# A nanobody against the SPOR domain-containing protein of Longispora fulva

The site on this SPOR domain-containing protein from Longispora fulva poses a mixed chemical problem. Aliphatic side chains from a helix and neighbouring strands lie alongside arginines and a loop with polar groups. A binder has to cover the nonpolar surface without leaving nearby hydrogen-bonding groups buried and unpaired.

Target sequence: MTEIARFWNGRLDDAARAEVFIRRHPNGTFEVQATVAGKNRLVEHLTRQRAEALAAALTAGSGWRRVAPARLSR

Starting nanobody (VHH) sequence: QVQLVESGGGSVQAGGSLRLSCAASGNTDNIKYMGWFRQGPGKEREGVASILRVFGVTYYTDSVKGRFTISQDNAKNTIYLQMNSLKPEDTAMYFCAGLLSADSDGLLASDYNYWGRGTQVTVSS

Folding the sequences together gives this model.
């Protein structure tokens, strides 16, 4: 499973910190995870296009930025 | 087994408001989307609004944007449709529906697995 994108809402405080991740599974499907105040919510079995659209909807608010994903070659 | 029960339909004059509710019961854990659909006389069933339950992300058909709001109450396993600024063309049978896949925007009726019986909304001019 490979993380292909990561987004952060720019908040440093743990209670307000949120992140969104896009990951590709070995079978070619994608997932989107949102982590808010340390709690994870996940949707799986997506196409790439759907995963990207969902992440865009989740990160549309002010302060969101795309950050470097985890290393893909590891 | 999943059961979806709509309520809140009725008759209203143009410009008025109605709030629909849909209570879900049974094995609902695998439902990814819930949505509202409508069917007018002689027309095909069309998507109105959908909500992806895990994230609360919503989608609307263009003709209702800014007037209708879908929402959910996870504790009650219920979704709502607040319908404001109603027009005669909103007259239809409104259906609640449940979809087992997250791989869409949830507005295509043919993707849906579970359906309620519908509640009538009639808007007079």
């Amino acid at each position: 499973m490979t993380e292909i994108a990561r987004f952060w809402n720019g908040r440093l405080d743990d209670a307000a910190r949120a992140e969104v991740f896009i990951r590709r599974h070995p079978n070619g499907t994608f997932e989107v995870q949102a982590t808010v105040a340390g709690k994870n919510r996940l949707v799986e079995h997506l196409t790439r296009q759907r995963a990207e659209a969902l992440a865009a909807a989740l990160t549309a608010g002010s302060g969101w930025r795309r950050v470097a994903p985890a290393r893909l070659s590891r | 087994q999943v059961q979806l029960v709509e309520s809140g339909g009725g008759s209203v004059q143009a410009g008025g408001s109605l709030r629909l509710s849909c209570a879900a019961s049974g094995n609902t854990d695998n439902i990814k989307y819930m949505g509202w659909f409508r069917q007018g006389p002689g027309k095909e069933r069309e998507g109105v609004a959908s909500i992806l339950r895990v994230f609360g992300v919503t989608y609307y058909t263009d003709s209702v944007k800014g007037r209708f709001t879908i929402s959910q109450d996870n504790a009650k396993n219920t979704i709502y449709l607040q319908m404001n600024s109603l027009k005669p063309e909103d007259t239809a049978m409104y259906f609640c529906a449940g979809l087992l896949s997250a791989d869409s925007d949830g507005l295509l009726a043919s993707d849906y697995n579970y359906w309620g019986r519908g509640t009538q909304v009639t808007v007079s001019s």

Residues are numbered sequentially along each chain, not by an antibody scheme. Nothing was assayed, and all structures and effects on binding are model predictions.

In the starting complex, the binder's CDR2 supplied the nonpolar contacts of Leu52, Val54, Phe55 and Val57, which lay against the target's strands and helix. Asp103 in CDR3 met the target loop at Leu46 and Thr47. The target's helical Arg50 was hydrogen-bonded to the binder's Tyr33 and Tyr59 and to the backbone of its Ala102 and Ser104.

Each trial mutated the best design so far, called the parent, and was compared with it. All mutations were in the binder.

## The target loop and the strand surface

The short version for trial 1, Asp103Asn in CDR3: likely better binding. The aspartate had hydrogen-bonded to the backbone and side chain of the target's Thr47 and rested against Leu46, Thr47 and Arg50. Asparagine kept the Leu46 contact and bonded to the backbone of both His45 and Thr47. An amide can donate hydrogen bonds as well as accept them, which may suit an exposed stretch of backbone better than a carboxylate does. Asn103 was carried forward.

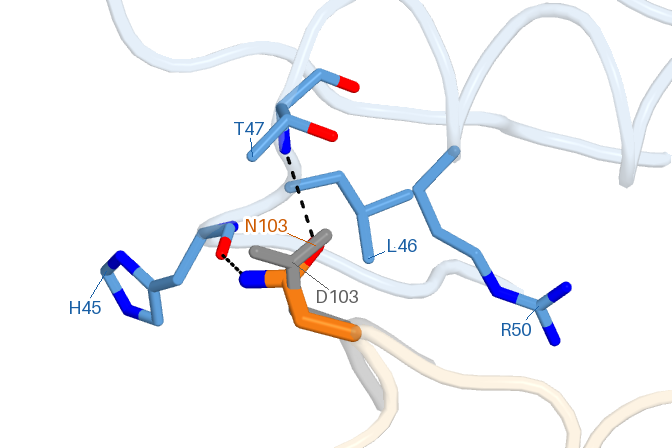
Asp103Asn beside target His45, Leu46, Thr47 and Arg50, with the old side chain in gray, the new one in orange and the target's residues in blue. Here and below, any dashes link polar atoms that lie close in one sampled model; the text goes by what most predictions agree on, which may be fewer bonds.

Trial 2 combined Phe55Leu in CDR2 with Asn103Thr, and the result was predicted to be a far looser binder than the parent. Phe55 had covered target Val32, Ala34, Arg41, Leu42 and Val43 on the strands and Leu58 on the helix. The variant could not be placed reliably on the target. Leucine offers less surface than an aromatic ring and threonine lacks the amide, so either change could have been responsible.

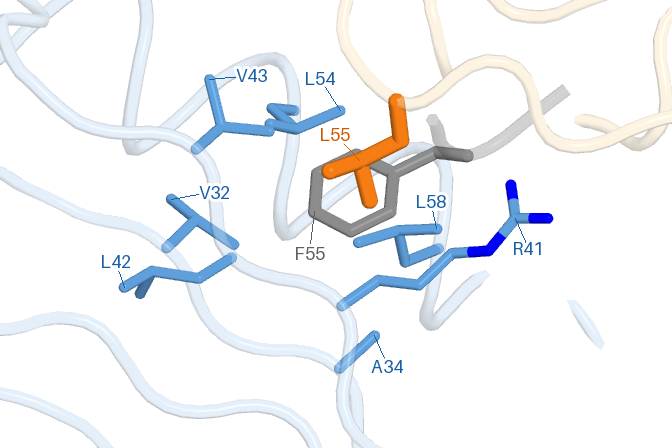
Phe55Leu with target Val32, Ala34, Arg41, Leu42, Val43, Leu54 and Leu58.

## Around the target helix

Per the model, Asp105Arg in trial 3 probably left recognition of the target intact. This CDR3 aspartate had only grazed the target's Arg50, and the arginine made no lasting contact. That a charge reversal mattered so little suggests that the position lay at the margin of the interface. The parent was retained.

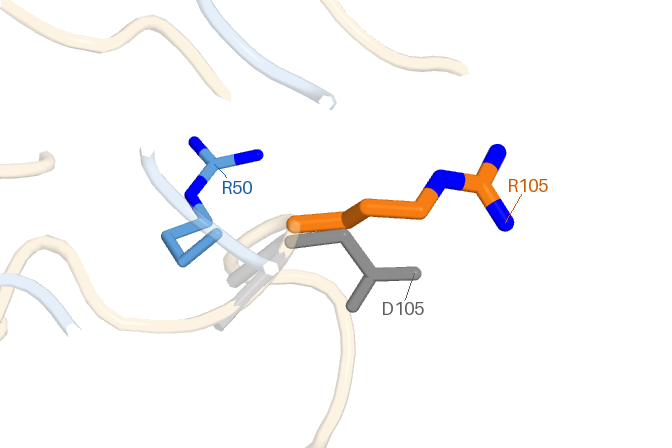
Asp105Arg near target Arg50.

Following Leu99Arg and Ser104Thr in trial 4, both in CDR3, the modelled complex showed severely impaired binding. Leu99 had no stable target contact, whereas Ser104 had bonded to the target's Arg50 through its backbone. No dependable binding mode emerged for the variant. A new charge at 99 or a branched side chain at 104 might have reshaped CDR3, but the two were not tested separately.

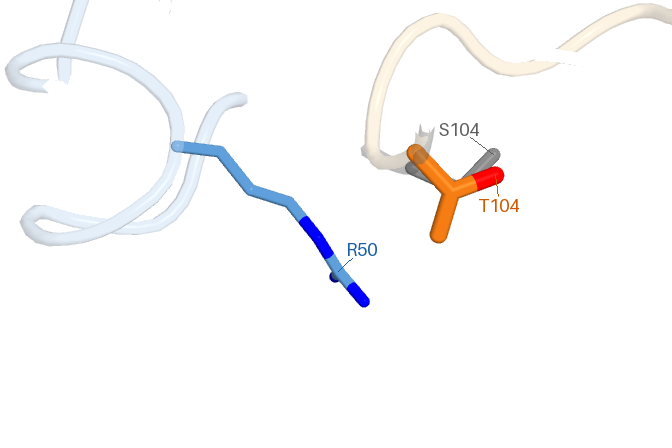
Ser104Thr near target Arg50.

In trial 5, predicted affinity for the variant with Val57Leu and Asp105Arg went up. The binder's Val57, in CDR2, had reached only Leu58 of the target helix, while the longer leucine also lay against the target's Ala57. Position 105 just brushed Arg50 before and after. Since Asp105Arg alone had been neutral on the same parent, the gain probably came from fuller nonpolar coverage by Leu57. Both mutations were carried forward.

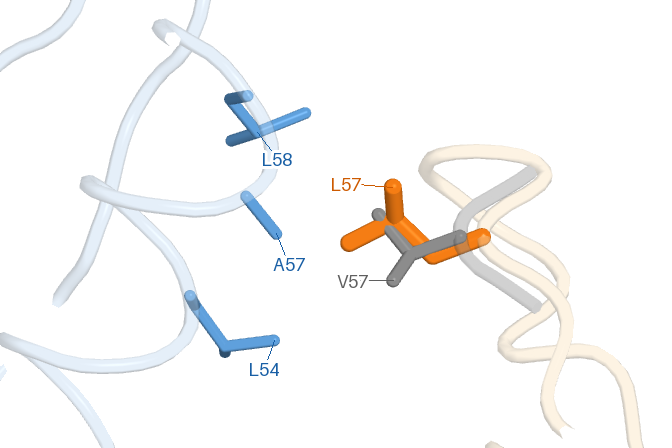
Val57Leu with target Leu54, Ala57 and Leu58.

Trial 6, Tyr33Gln in CDR1, can be thought of as a major downgrade to predicted binding. The tyrosine had hydrogen-bonded to the target's Arg50, and with glutamine the model found no convincing arrangement of the complex. Glutamine can also form hydrogen bonds, but it is more flexible and less hydrophobic. The result did not show which property of tyrosine was missed.

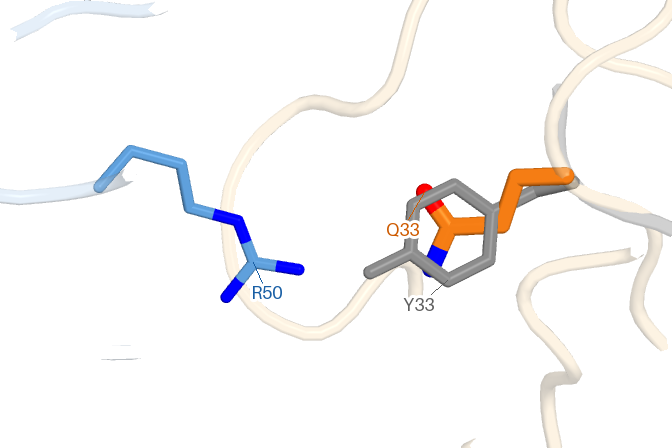
Tyr33Gln near target Arg50, with the variant laid onto the earlier design's pose.

## Polar contacts along the strand, loop and helix

The short version for trial 7, Val54Ser with Asn103Asp: likely much worse binding. The binder's Val54, in CDR2, had lain against target Arg41 and Val43, whereas serine only skimmed Arg41, Leu42 and Val43. Asp103 bonded to Thr47 and touched Arg50 but lacked the bond to the His45 backbone. Reversing trial 1 plausibly cost something, and the loss of nonpolar contact with the strand may have added to it.

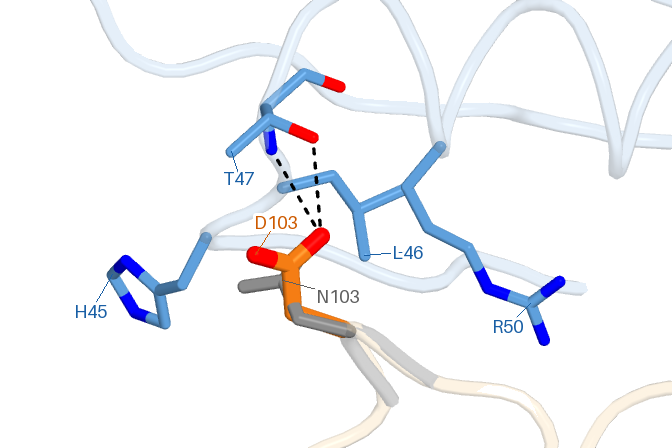
Asn103Asp with target His45, Leu46, Thr47 and Arg50.

Trial 8 evaluated Asn103Gly, which gave a looser binder than the parent in the prediction. The bonds to the target's His45 and Thr47 backbone disappeared, leaving only glancing contact with Leu46 and Arg50. The binder's Val54 also lost its contact with target Val43, suggesting that the hold on the loop helped to seat CDR2.

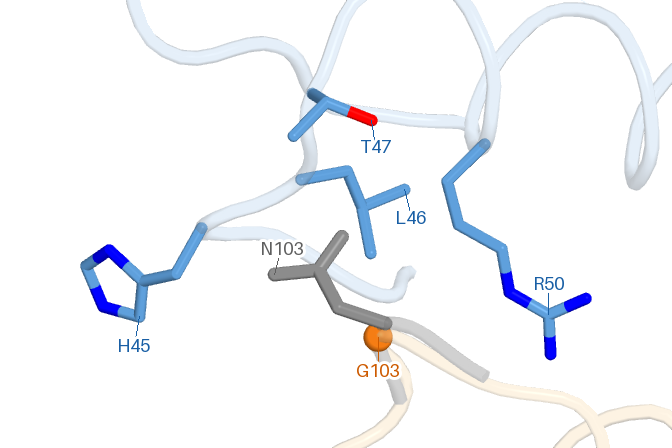
Asn103Gly with target His45, Leu46, Thr47 and Arg50.

Per the model, Tyr33Val with Tyr59Glu in trial 9 probably enhanced recognition of the target. Tyr33 had bonded to the target's Arg50, while Tyr59 in CDR2 by then only fringed Arg50 and Leu54. Neither replacement made a persistent contact, so the contacts did not explain the gain. Glutamate might attract Arg50 from a distance, but neither mutation was tested alone. The Tyr33 hydrogen bond was evidently dispensable in this combination, so its loss may not explain trial 6 either. Both mutations were carried forward.

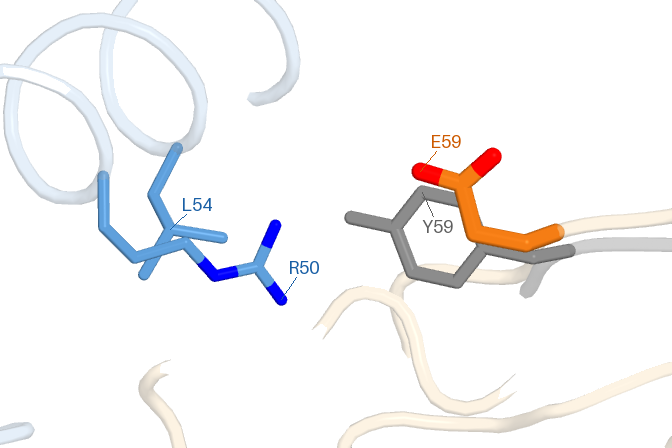
Tyr59Glu near target Arg50 and Leu54.

## The helix face and the loop backbone

Following Leu57Met and Asn103Asp in trial 10, the computed complex showed impaired binding. Methionine kept leucine's contacts with target Ala57 and Leu58 and added Leu54. Aspartate again traded the His45 backbone bond for contacts with Thr47 and Arg50. The wider reach on the helix did not yield a net gain, and trial 1 made aspartate the likelier cause, although methionine's own effect remained unknown.

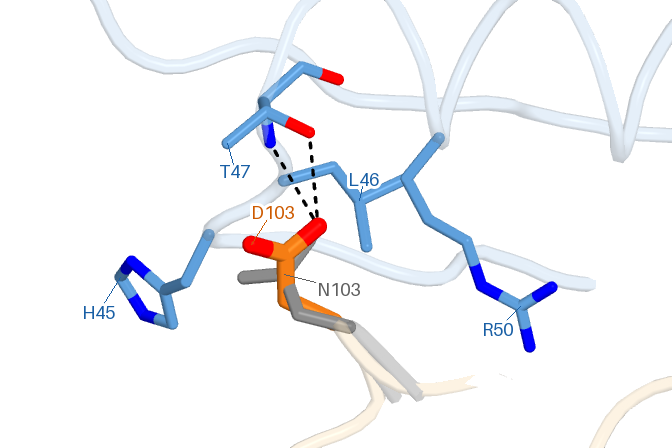
Asn103Asp beside target His45, Leu46, Thr47 and Arg50.

In trial 11, predicted affinity for the variant with Leu57Phe and Asn103His fell steeply. Rings replaced both the leucine on target Ala57 and Leu58 and the amide at the target loop, and no trustworthy complex was obtained. Either ring might have been too bulky or too rigid for its place.

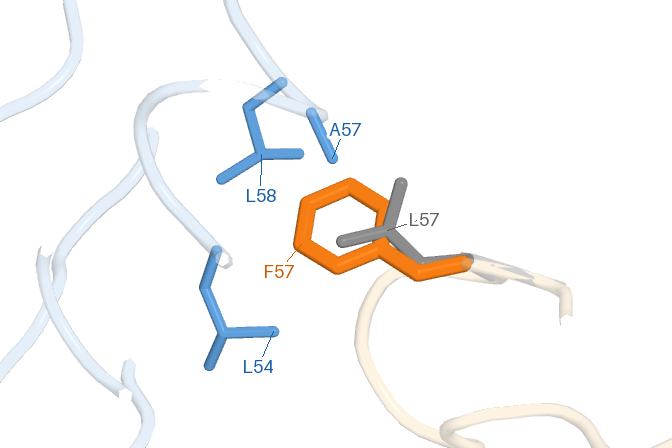
Leu57Phe with target Leu54, Ala57 and Leu58, with the variant laid onto the earlier design's pose.

Trial 12, Leu57Pro, amounted to a large downgrade in expected binding. The leucine had covered target Ala57 and Leu58, and the proline variant had no well-defined position on the target. Proline shortens the side chain's reach, removes the backbone NH and restricts the main chain, so it may have distorted CDR2 as well as uncovering the helix.

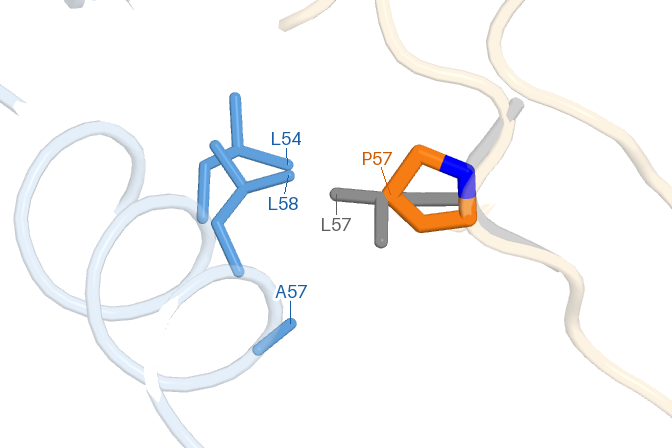
Leu57Pro with target Leu54, Ala57 and Leu58.

The short version for trial 13, Asn103Thr alone: likely much worse binding. Threonine still rested on the target's Leu46 but made neither of the backbone bonds to His45 and Thr47. Its hydroxyl sits closer to the main chain than the asparagine amide and apparently could not stand in for it. This mutation might therefore have been enough to account for trial 2.

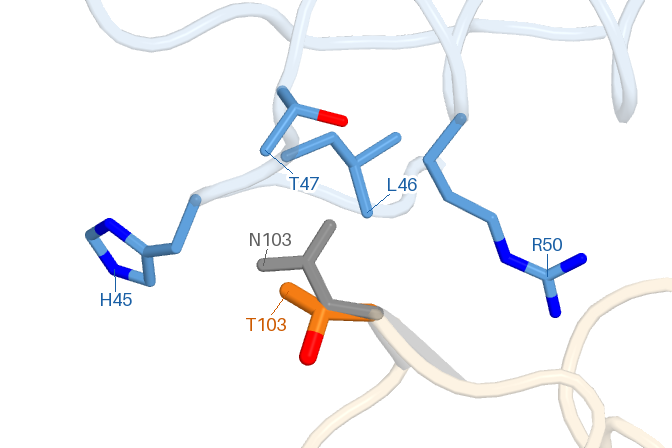
Asn103Thr with target His45, Leu46, Thr47 and Arg50.

Trial 14 evaluated Asn103Leu, and the variant was predicted to bind far more loosely than the parent. Leucine resembles asparagine in shape and kept the contact with target Leu46, but its side chain cannot hydrogen-bond, and the links to His45 and Thr47 were lost. Leucine and threonine both fared worse than glycine had on an earlier parent, perhaps because covering polar backbone without pairing with it costs more than leaving it open to water.

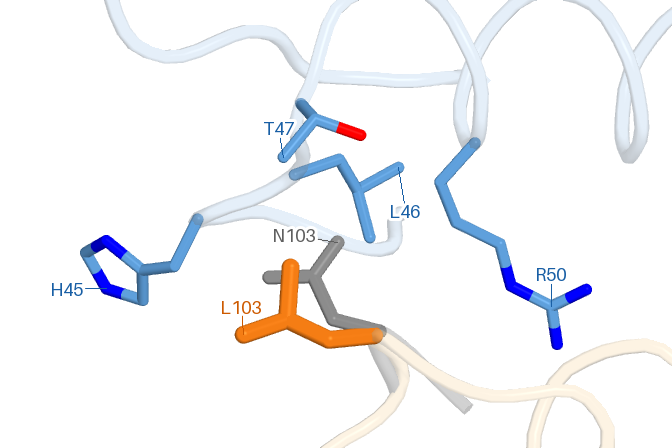
Asn103Leu with target His45, Leu46, Thr47 and Arg50.

Per the model, Leu57Asn with Asn103Arg in trial 15 probably impaired recognition of the target severely. The placement of the variant was too uncertain to assign contacts. A polar amide is a poor match for target Ala57 and Leu58, and arginine would bring a long, positive side chain to the loop near the target's Arg50. Their separate costs could not be determined.

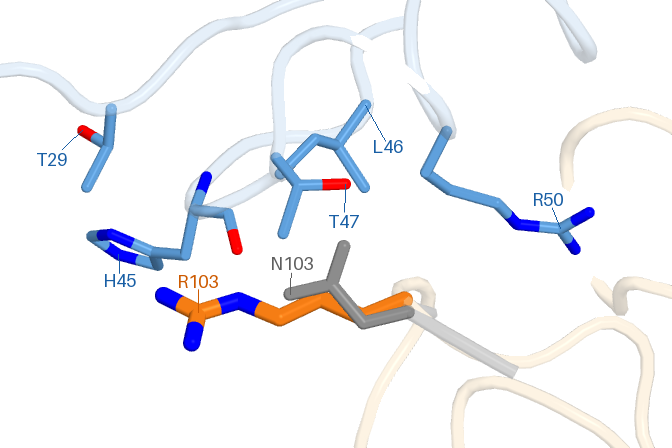
Asn103Arg with target Thr29, His45, Leu46, Thr47 and Arg50, with the variant laid onto the earlier design's pose.

## The nonpolar surface between strands and helix

Following Phe55Trp and Asn103Thr in trial 16, the modelled complex showed greatly impaired binding. Phe55 had spanned target Val32, Ala34, Arg41, Val43 and Leu58, and the variant did not settle into a credible complex. The larger indole might have crowded this surface, but Asn103Thr was already very damaging alone, so the trial said little about tryptophan.

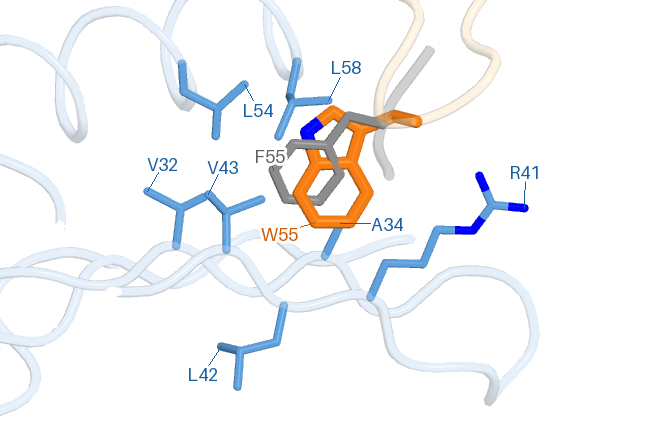
Phe55Trp with target Val32, Ala34, Arg41, Leu42, Val43, Leu54 and Leu58.

In trial 17, predicted affinity for the variant with Leu57Ala and Arg105Leu dropped sharply. Alanine lost leucine's contacts with target Ala57 and Leu58 and only grazed Leu54, while position 105 remained at the fringe of Arg50. The binder's Phe55 gained contact with target Leu54, and its Ser104 lost the backbone bond to Arg50, suggesting a shift in seating. Uncovering the helix was a plausible cause, though an effect of Leu105 on neighbouring Ser104 could not be excluded.

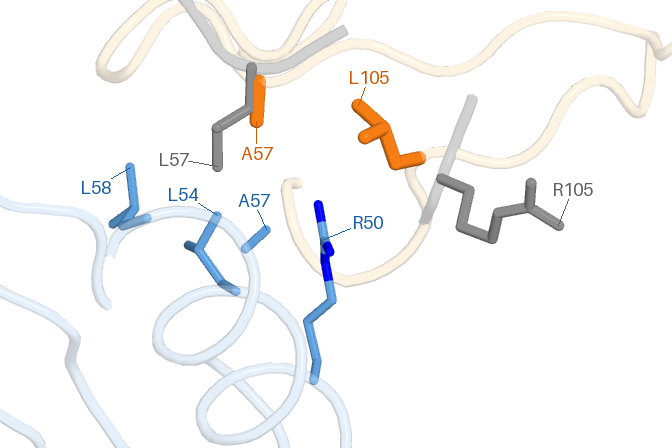
Leu57Ala and Arg105Leu with target Arg50, Leu54, Ala57 and Leu58.

Trial 18, Phe55Gly, can be read as a severe downgrade to predicted binding. It removed the ring that had covered target Val32, Ala34, Arg41, Val43 and Leu58, and the model could no longer position the binder with any certainty. Phe55 therefore appeared to be a main anchor, although the flexibility of glycine might also have loosened CDR2.

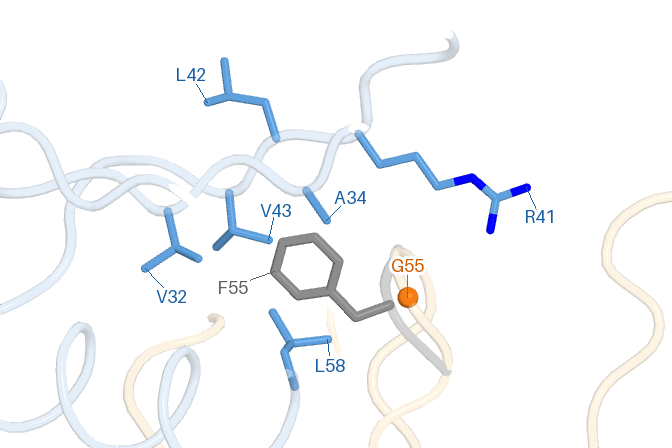
Phe55Gly with target Val32, Ala34, Arg41, Leu42, Val43 and Leu58, with the variant laid onto the earlier design's pose.

## What this target wants from a binder

The best design came from trial 9 and carried Tyr33Val, Val57Leu, Tyr59Glu, Asp103Asn and Asp105Arg. It was predicted to bind far better than the starting nanobody, with a confidently modelled interface.

Final sequence: QVQLVESGGGSVQAGGSLRLSCAASGNTDNIKVMGWFRQGPGKEREGVASILRVFGLTEYTDSVKGRFTISQDNAKNTIYLQMNSLKPEDTAMYFCAGLLSANSRGLLASDYNYWGRGTQVTVSS

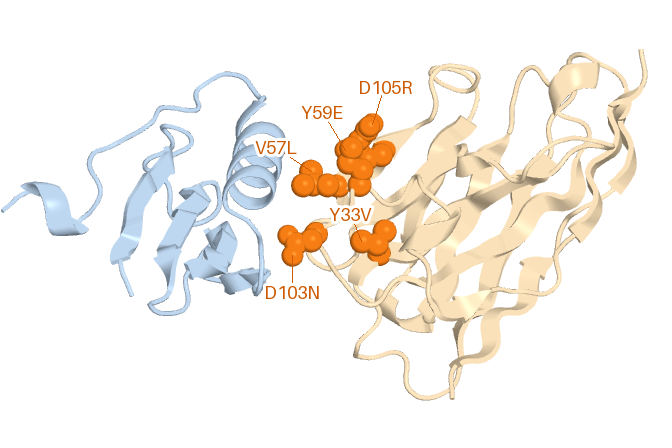
The whole final complex, with the target in pale blue, the binder in pale orange and the side chains that differ from the start as orange spheres.

The predictions favored a nonpolar CDR2, with Phe55 bridging the target's strands and helix and Leu57 covering target Ala57 and Leu58. Alongside them, the binder's Val54 lay on target Arg41 and Val43, and its Leu52, never varied, lay on target Leu54. At the target loop, they favored a short, neutral amide: Asn103 paired with the backbone of His45 and Thr47 and outperformed aspartate, glycine, threonine and leucine.

The target's Arg50 was held by the backbone of the binder's Ala102 and Ser104, which argues for preserving the shape of CDR3. Position 105 accepted either charge, and Val33 with Glu59 was favored as a pair over the original tyrosines.

The predictions argued against glycine at binder position 55, proline at 57, glutamine at 33 and replacing the amide at 103. Small or polar residues at 54 and 57, a ring at 57, and Leu99Arg with Ser104Thr also warrant caution, though these were tested only in paired mutations.